Target, endoplasmic reticulum protein 29 from Perkinsus olseni (possibly a single domain): MTIEWKRWRVALQRLVQEYFSSDSSERRAELLKEVKASSDQYKEHDLAKFYPTILEKVSVKGEEYCAKELTRITSMLDKTKDSINEDKREEMRGKTQVLNVCKAAAEAASKSGDEL

Starting antibody Fv, heavy chain (HC) and light chain (LC): VH: EVQLQQSGPELVQPGASVKISCKTSGYTFTSYIVHWVKQSHGKSLEWIGGIYPRNGTTSYKQSFKDKATLTVDKSSSTAYMELNSLTSEDSAVYYCATGYLAYWGQGTLVTVSA VL: DILLTQSPAILSVSPGERVSFSCRASQSVDNYLHWFQQRINGSPRLLIEYVFNLASGIPSRFSGSGSGTDFTLTINSVESEDIADYYCQQDEYDPDTFGSGTKLEIK

Here is the predicted structure of the unmutated complex.
Amino acid sequence: MTIEWKRWRVALQRLVQEYFSSDSSERRAELLKEVKASSDQYKEHDLAKFYPTILEKVSVKGEEYCAKELTRITSMLDKTKDSINEDKREEMRGKTQVLNVCKAAAEAASKSGDEL
Amino acid sequence: EVQLQQSGPELVQPGASVKISCKTSGYTFTSYIVHWVKQSHGKSLEWIGGIYPRNGTTSYKQSFKDKATLTVDKSSSTAYMELNSLTSEDSAVYYCATGYLAYWGQGTLVTVSA
Amino acid sequence: DILLTQSPAILSVSPGERVSFSCRASQSVDNYLHWFQQRINGSPRLLIEYVFNLASGIPSRFSGSGSGTDFTLTINSVESEDIADYYCQQDEYDPDTFGSGTKLEIK
């Protein structure tokens, strides 16, 4: 379990980092396909499903999507904690973990000067 | 400071085309969708479409698919919207916006004369 | 397309009064609901994003509440500079849509 758990996390996180490092729309499309395939390979892990969904949103909504979505979910969890059932809240917390990976990858790509 | 500076007002005849520019500064142009929004006189705002400058990917509201064409020029950090086959119903103020609609241009008035 | 219905069309209040703007969505938009102000001859200005979050530079007299289909923008003490049109907007579903708007008048 721990070895397989590390492999899925490393694989998906690395693909997300590579996505933001790429300027090519063709390369980003290839990486999104790889993220979907890798997510399907590791579908027994509860967070894997968020990776392709989040990157699909980035491709439509822009580079700031993960930071904005993280703001949205965080304020929802804070402001509505008694009105949402615990299963939904746990799913939202899981999504925030992947959104943090995405936000960090986007920030890292901006800092390194990986442009084009 | 983020700025979106739009081209000036257009007075045009029916059937003509216009191309509105939106020159941006103060942020990383390729990282944020540029949205275009129509506001007819005395009416609400209507989303036209958006363009992701990194790759030129566009999305359009269905009613504008045959009316508007969105492009970008990355070297000048400028977005463009071309409106074709103009009619009086196209007379409006047109805005560009970015940063999840946090930053707006000053608007471009298009008047289609009878 | 998600229809956002704002009511009433016109609010007329005195300075210092509390005012609330209603926005109803034709189906749930979660909290992908935002509020804009537009003064006469001005561009739209983001007031609140994701129901609750004040945009940068927006005074604390503005607040938002609601979820799902029913949303409210509140000004707890109206000032003369608040004369404007107010719009809600959703971006949960494509295409993005704006509400019909509410005009705020100060007596």
């Amino acid at each position: 379990m721990t070895i397989e758990w590390k492999r899925w996390r490393v694989a998906l996180q690395r693909l997300v980092q590579e996505y933001f490092s790429s300027d090519s729309s063709e390369r980003r499309a290839e990486l999104l396909k790889e993220v979907k395939a890798s997510s399907d390979q590791y579908k027994e892990h509860d967070l894997a499903k968020f990776y392709p969904t989040i990157l699909e949103k980035v491709s439509v909504k822009g580079e700031e999507y993960c930071a904005k979505e993280l703001t949205r979910i965080t304020s929802m969890l804070d402001k509505t904690k008694d009105s949402i059932n615990e299963d939904k809240r746990e799913e939202m917390r899981g999504k925030t973990q992947v959104l943090n990976v995405c936000k960090a990858a986007a920030e890292a790509a901006s800092k390194s000067g990986d442009e084009l | 400071e983020v700025q979106l500076q739009q081209s000036g007002p257009e007075l045009v005849q029916p059937g003509a085309s216009v191309k509105i520019s939106c020159k941006t500064s103060g942020y990383t142009f390729t990282s944020y969708i540029v949205h275009w929004v129509k506001q007819s006189h005395g009416k609400s705002l209507e989303w036209i479409g958006g363009i992701y400058p990194r790759n030129g990917t566009t999305s359009y509201k269905q009613s504008f698919k045959d009316k508007a064409t969105l492009t970008v020029d990355k070297s000048s950090s400028t977005a463009y919207m071309e409106l074709n086959s103009l009619t009086s119903e196209d007379s409006a103020v047109y805005y560009c916006a970015t940063g999840y609609l946090a930053y707006w241009g000053q608007g471009t008035l298009v008047t289609v004369s009878a | 397309d998600i229809l956002l219905t704002q009511s009433p069309a016109i609010l007329s209040v005195s300075p210092g009064e509390r005012v609330s703007f209603s926005c109803r969505a034709s189906q749930s938009v979660d909290n992908y609901l935002h509020w804009f102000q537009q003064r006469i001859n001005g561009s739209p200005r983001l007031l609140i994003e994701y129901v609750f979050n004040l945009a940068s530079g927006i005074p604390s007299r503005f607040s938002g509440s609601g979820s799902g289909t029913d949303f409210t923008l509140t000004i707890n003490s109206v000032e003369s500079e608040d004369i404007a049109d107010y719009y809600c907007q959703q971006d949960e579903y494509d295409p993005d849509t704006f509400g019909s708007g509410t005009k705020l008048e100060i007596k």

The site was mostly helical and highly charged. The HC loops covered target Asp23 to Arg28 and the turn around Glu63, while the LC lay along the helix from Lys68 to Lys79. Numbering is sequential within each chain, not by antibody convention. All structures and binding outcomes here were computed; none was measured.

The first variant combined HC R54N with LC F52L, and its predicted affinity fell sharply. HC Arg54 had formed salt bridges with target Asp23 and Glu63, and LC Phe52 had rested against target Lys79. Asparagine lacks the charge and leucine the flat ring, but with no reliable model of the complex, neither could be singled out.

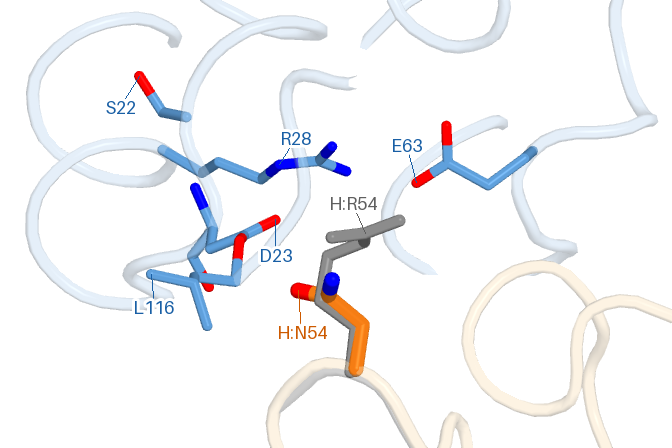
HC R54N overlaid on the earlier pose near target Asp23, Arg28 and Glu63, with the old side chain gray, the new one orange and the target's residues blue. Here and below, any dashes link polar atoms that lie close in one sampled model; the text follows the consensus of the predictions, so the two can differ.

The LC N31E plus N53S variant was predicted to engage the target far less strongly than the parent sequence. LC Asn31 had hydrogen-bonded to target Arg72 and touched Met76, while LC Asn53 had bonded to target Ser75. Glutamate might have paired with the arginine, but no dependable binding mode emerged.

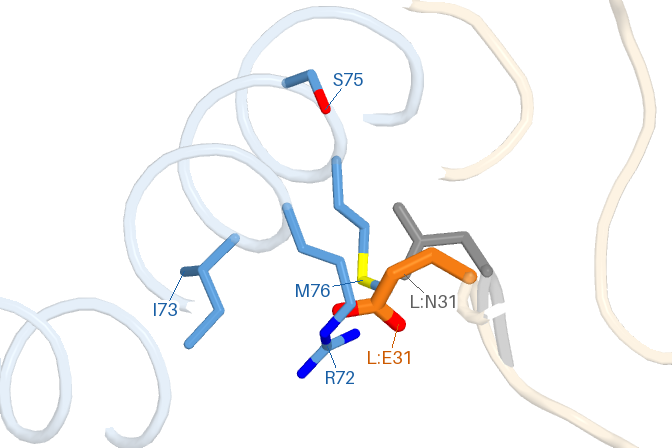
LC N31E overlaid on the earlier pose beside target Arg72 and Met76.

Swapped into the parent sequence, HC N55S and LC F52E severely impaired modelled binding. The original residues had leaned on target Ser25 and Lys79, respectively. The complex became too uncertain to show whether the glutamate reached that lysine.

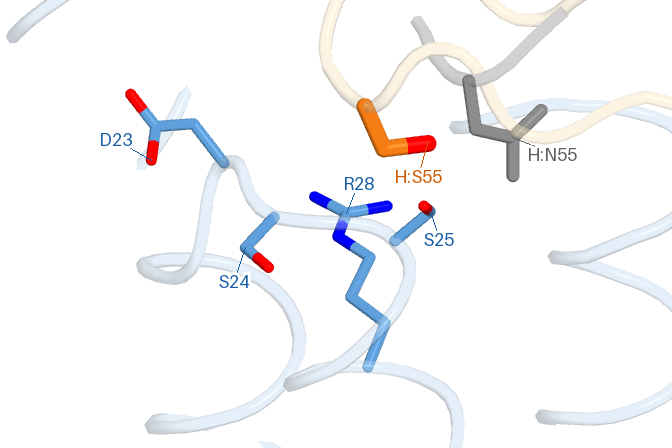
HC N55S near target Asp23, Ser25 and Arg28.

With LC Y32G and Y50K, predicted association was strongly disfavored. LC Tyr32 had hydrogen-bonded to target Glu69 and Arg72, and LC Tyr50 had lain against target Lys68 and Arg72. Removing both rings and adding a positive charge beside two basic residues plausibly explained why the Fv could no longer be placed reliably.

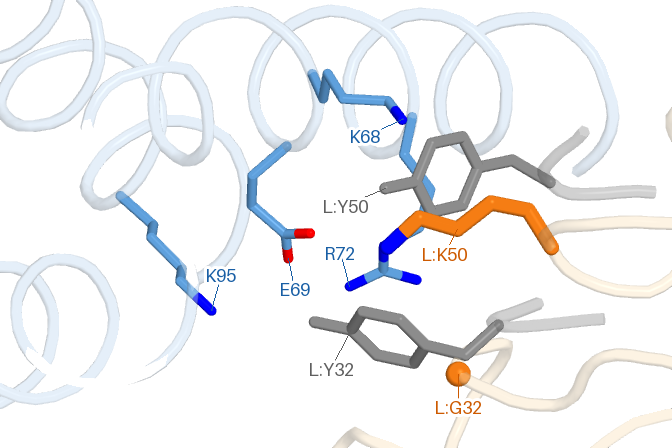
LC Y32G and Y50K near target Lys68, Glu69 and Arg72.

HC R54K was tried alone, and binding dropped steeply, per the model, leaving no trustworthy pose. Lysine kept the charge, so charge was apparently insufficient. Arginine's longer reach and broad guanidinium group probably let it span target Asp23 and Glu63 together, despite the like-charged Arg28 nearby.

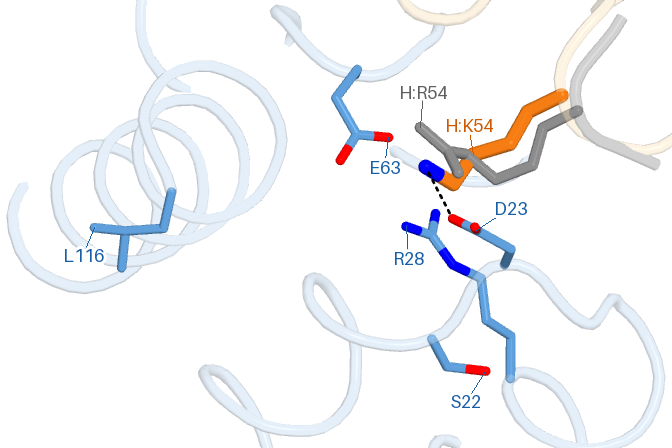
HC R54K near target Asp23, Arg28 and Glu63.

Applied together, HC Y100F and LC F52Y were predicted to be detrimental. Without its hydroxyl, HC residue 100 lost its hydrogen bonds to the backbone of target Lys61 and Tyr65, though the ring still met Glu64, Tyr65 and Lys68. LC Tyr52 left target Lys79 and only grazed Met76 and Thr80. Several HC contacts faded as LC ones appeared, including a salt bridge from LC Asp30 to target Lys88, and the cost could not be assigned to either substitution.

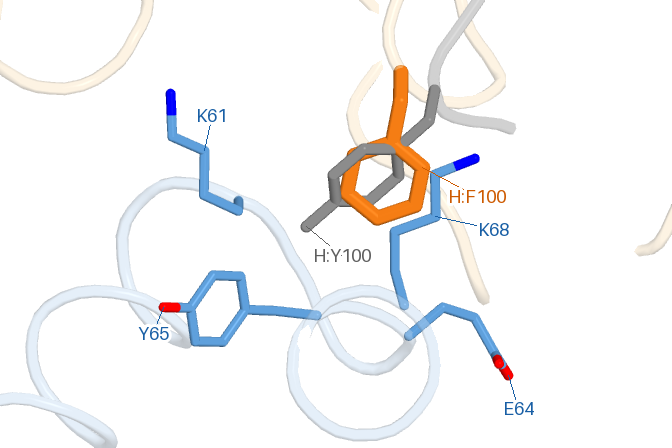
HC Y100F among target Lys61, Glu64, Tyr65 and Lys68.

On its own, LC F52D greatly decreased predicted affinity and gave no credible complex. An acid beside target Lys79 looks attractive, but exposed salt bridges often gain little over solvation. The phenyl ring may have done more by covering the lysine's hydrocarbon stem.

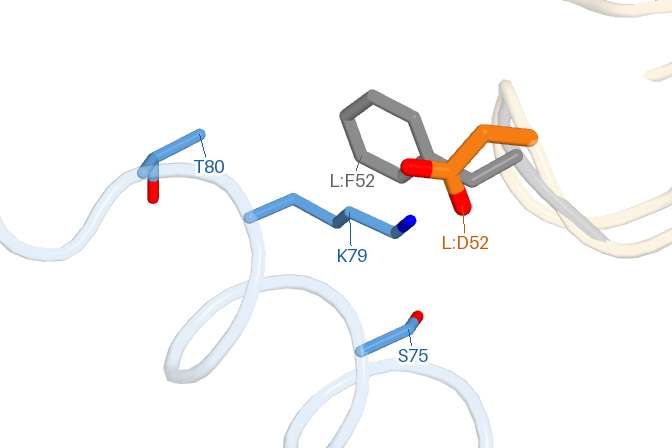
LC F52D overlaid on the earlier pose near target Ser75, Lys79 and Thr80.

The LC Y50P variant engaged the target much more weakly in the prediction, with no well-defined pose. Proline could not replace the aromatic face against target Lys68 and Arg72, and it may also have distorted CDR-L2.

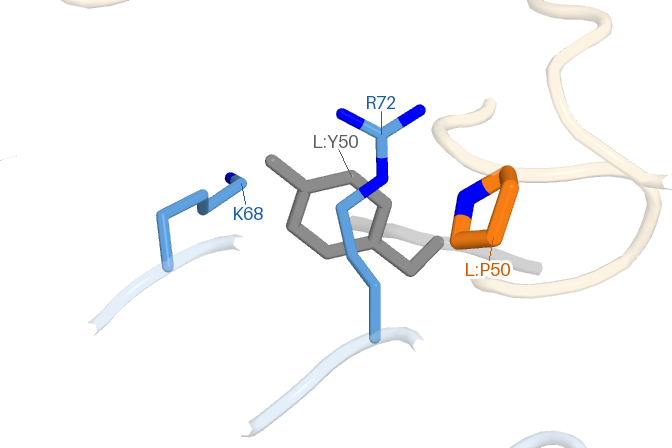
LC Y50P beside target Lys68 and Arg72.

Introducing LC N31T greatly boosted modelled binding, and this variant became the parent sequence. Threonine kept the hydrogen bond to target Arg72 and the contact with Met76, while packing less against the arginine. Those contacts did not explain so large a gain, though a compact, branched side chain may have held its polar group more steadily.

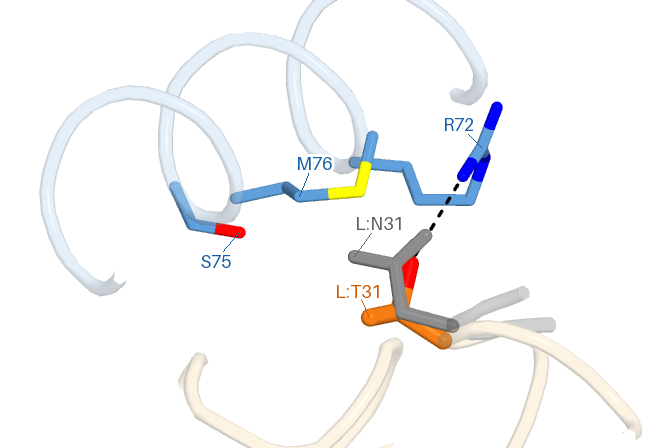
LC N31T with target Arg72, Ser75 and Met76.

For the variant carrying LC T31I and F52H, computed association was heavily disfavored relative to the new parent sequence. Isoleucine had no hydroxyl to offer target Arg72, and histidine put a smaller, more polar ring where LC Phe52 had been touching target Ser75 and Lys79. Either could have caused the loss of a settled pose.

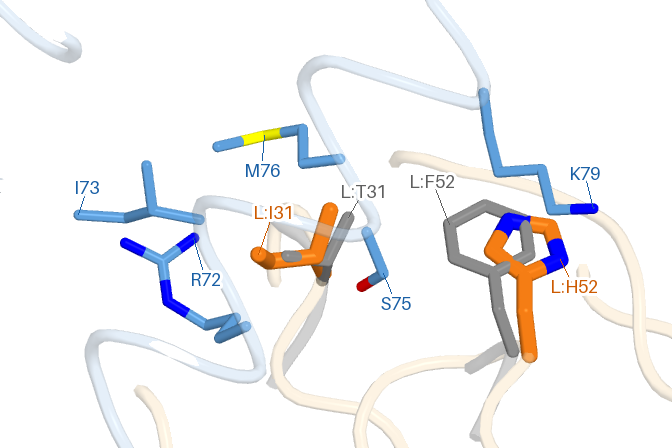
LC T31I and F52H overlaid on the earlier pose near target Arg72, Met76 and Lys79.

LC T31V was tried with LC D91E, and predicted binding plunged, with no convincing complex. Valine has threonine's shape without the hydroxyl, which suggested that the bond to target Arg72 mattered. However, lengthening LC Asp91, then only brushing target Lys61, could also have been responsible.

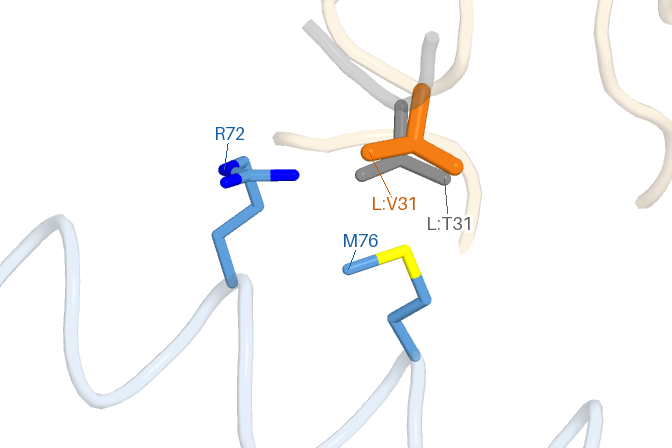
LC T31V overlaid on the earlier pose beside target Arg72 and Met76.

By itself, LC Y32A was predicted to be highly detrimental, and the pose became uncertain. Alanine offered neither the tyrosine's hydrogen bonds to target Glu69 and Arg72 nor its ring surface against them. Which of those roles mattered more remained open.

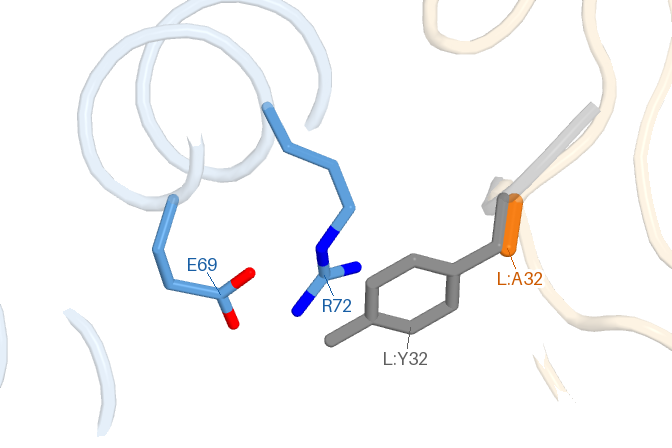
LC Y32A overlaid on the earlier pose beside target Glu69 and Arg72.

Together, HC S31K and T57Y increased predicted affinity, and both were carried forward. HC Lys31 kept serine's backbone hydrogen bond to target Glu63 and added a salt bridge to Glu64. HC Tyr57 reached target Val60, where threonine had made no lasting contact. HC Tyr52 and Asn55 also gained hydrogen bonds to the backbone of target Glu63 and Ser59, respectively. Charge pairing and extra hydrophobic cover could each have helped.

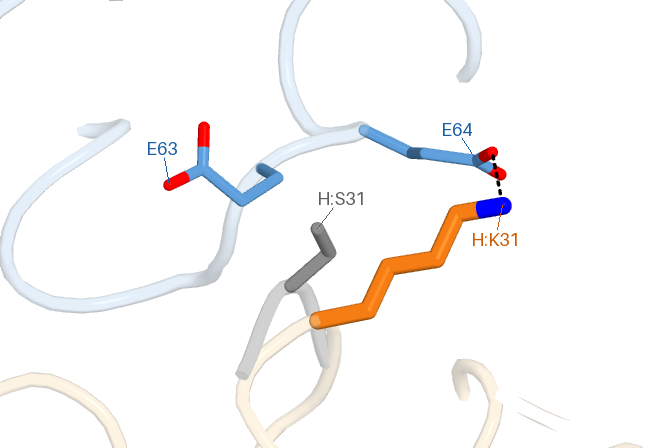
HC S31K beside target Glu63 and Glu64.

The HC N55T plus Y100F variant was predicted to engage the target more strongly still, and it became the parent sequence. HC Thr55 traded the bond to target Ser59 for packing against Asp23, Ser25 and Arg28, and HC Tyr52 gained a hydrogen bond to that arginine. HC Phe100 again gave up the tyrosine's backbone bonds while lying against target Glu64, Tyr65 and Lys68. HC Lys31 lost its salt bridge and backbone bond. Y100F had now appeared in both a losing and a winning pair, so its own effect was unresolved, although the hydroxyl was evidently dispensable here.

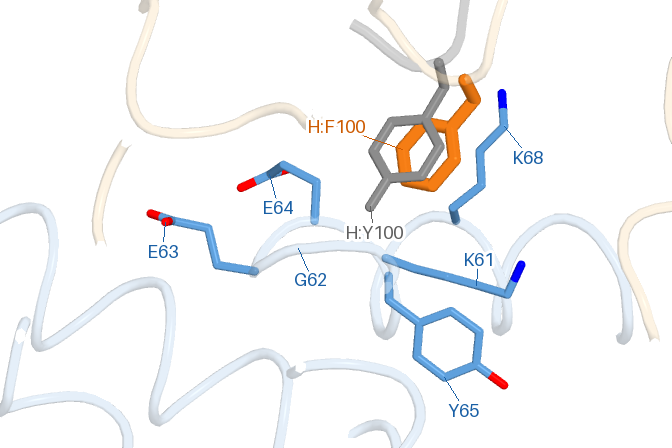
HC Y100F near target Lys61, Glu64, Tyr65 and Lys68.

Placed in that parent sequence, HC T55S badly impaired modelled binding. Serine made only a glancing contact with target Ser25, where threonine had fitted against three residues. HC Tyr52 also lost its bond to target Arg28, and HC Arg54 its packing against Asp23. One methyl group thus seemed to support the fit of much of CDR-H2.

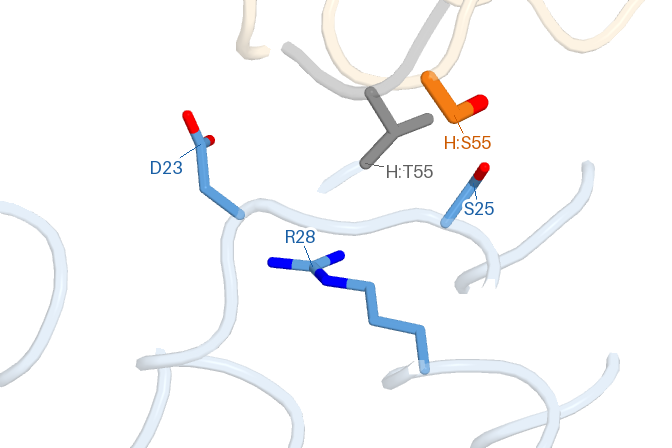
HC T55S near target Asp23, Ser25 and Arg28.

The best design overall carried HC S31K, N55T, T57Y and Y100F with LC N31T. It had a confidently modelled interface and far better predicted binding than the start.

Final sequence: VH: EVQLQQSGPELVQPGASVKISCKTSGYTFTKYIVHWVKQSHGKSLEWIGGIYPRTGYTSYKQSFKDKATLTVDKSSSTAYMELNSLTSEDSAVYYCATGFLAYWGQGTLVTVSA VL: DILLTQSPAILSVSPGERVSFSCRASQSVDTYLHWFQQRINGSPRLLIEYVFNLASGIPSRFSGSGSGTDFTLTINSVESEDIADYYCQQDEYDPDTFGSGTKLEIK

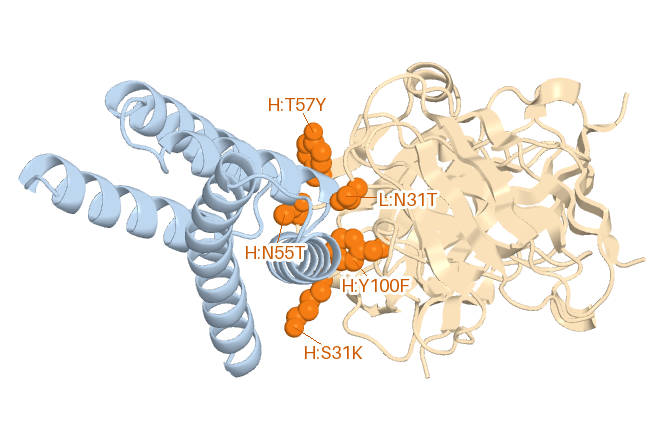
The whole final complex, with the target pale blue, the binder pale orange and side chains that differ from the start as orange spheres.

Against this target, the predictions favor arginine at HC 54 to span target Asp23 and Glu63, with threonine at HC 55 filling the space by Ser25 and Arg28 and HC Tyr52 bonding alongside. Along the target helix, they favor aromatic rings against long charged side chains: LC Tyr32 at Glu69 and Arg72, LC Tyr50 at Lys68 and Arg72, and LC Phe52 at Lys79. At LC 31 they favor a small, branched hydrogen-bonding residue, threonine, facing target Arg72 and Met76. HC Lys31 near target Glu64, HC Tyr57 on Val60 and HC Phe100 by Tyr65 fit the best model, but were only tested in pairs.

The predictions argue against removing the LC rings, trimming HC Thr55 to serine or treating lysine as equivalent to arginine at HC 54. They also discourage replacing a packed ring with an acid simply because a target lysine is nearby.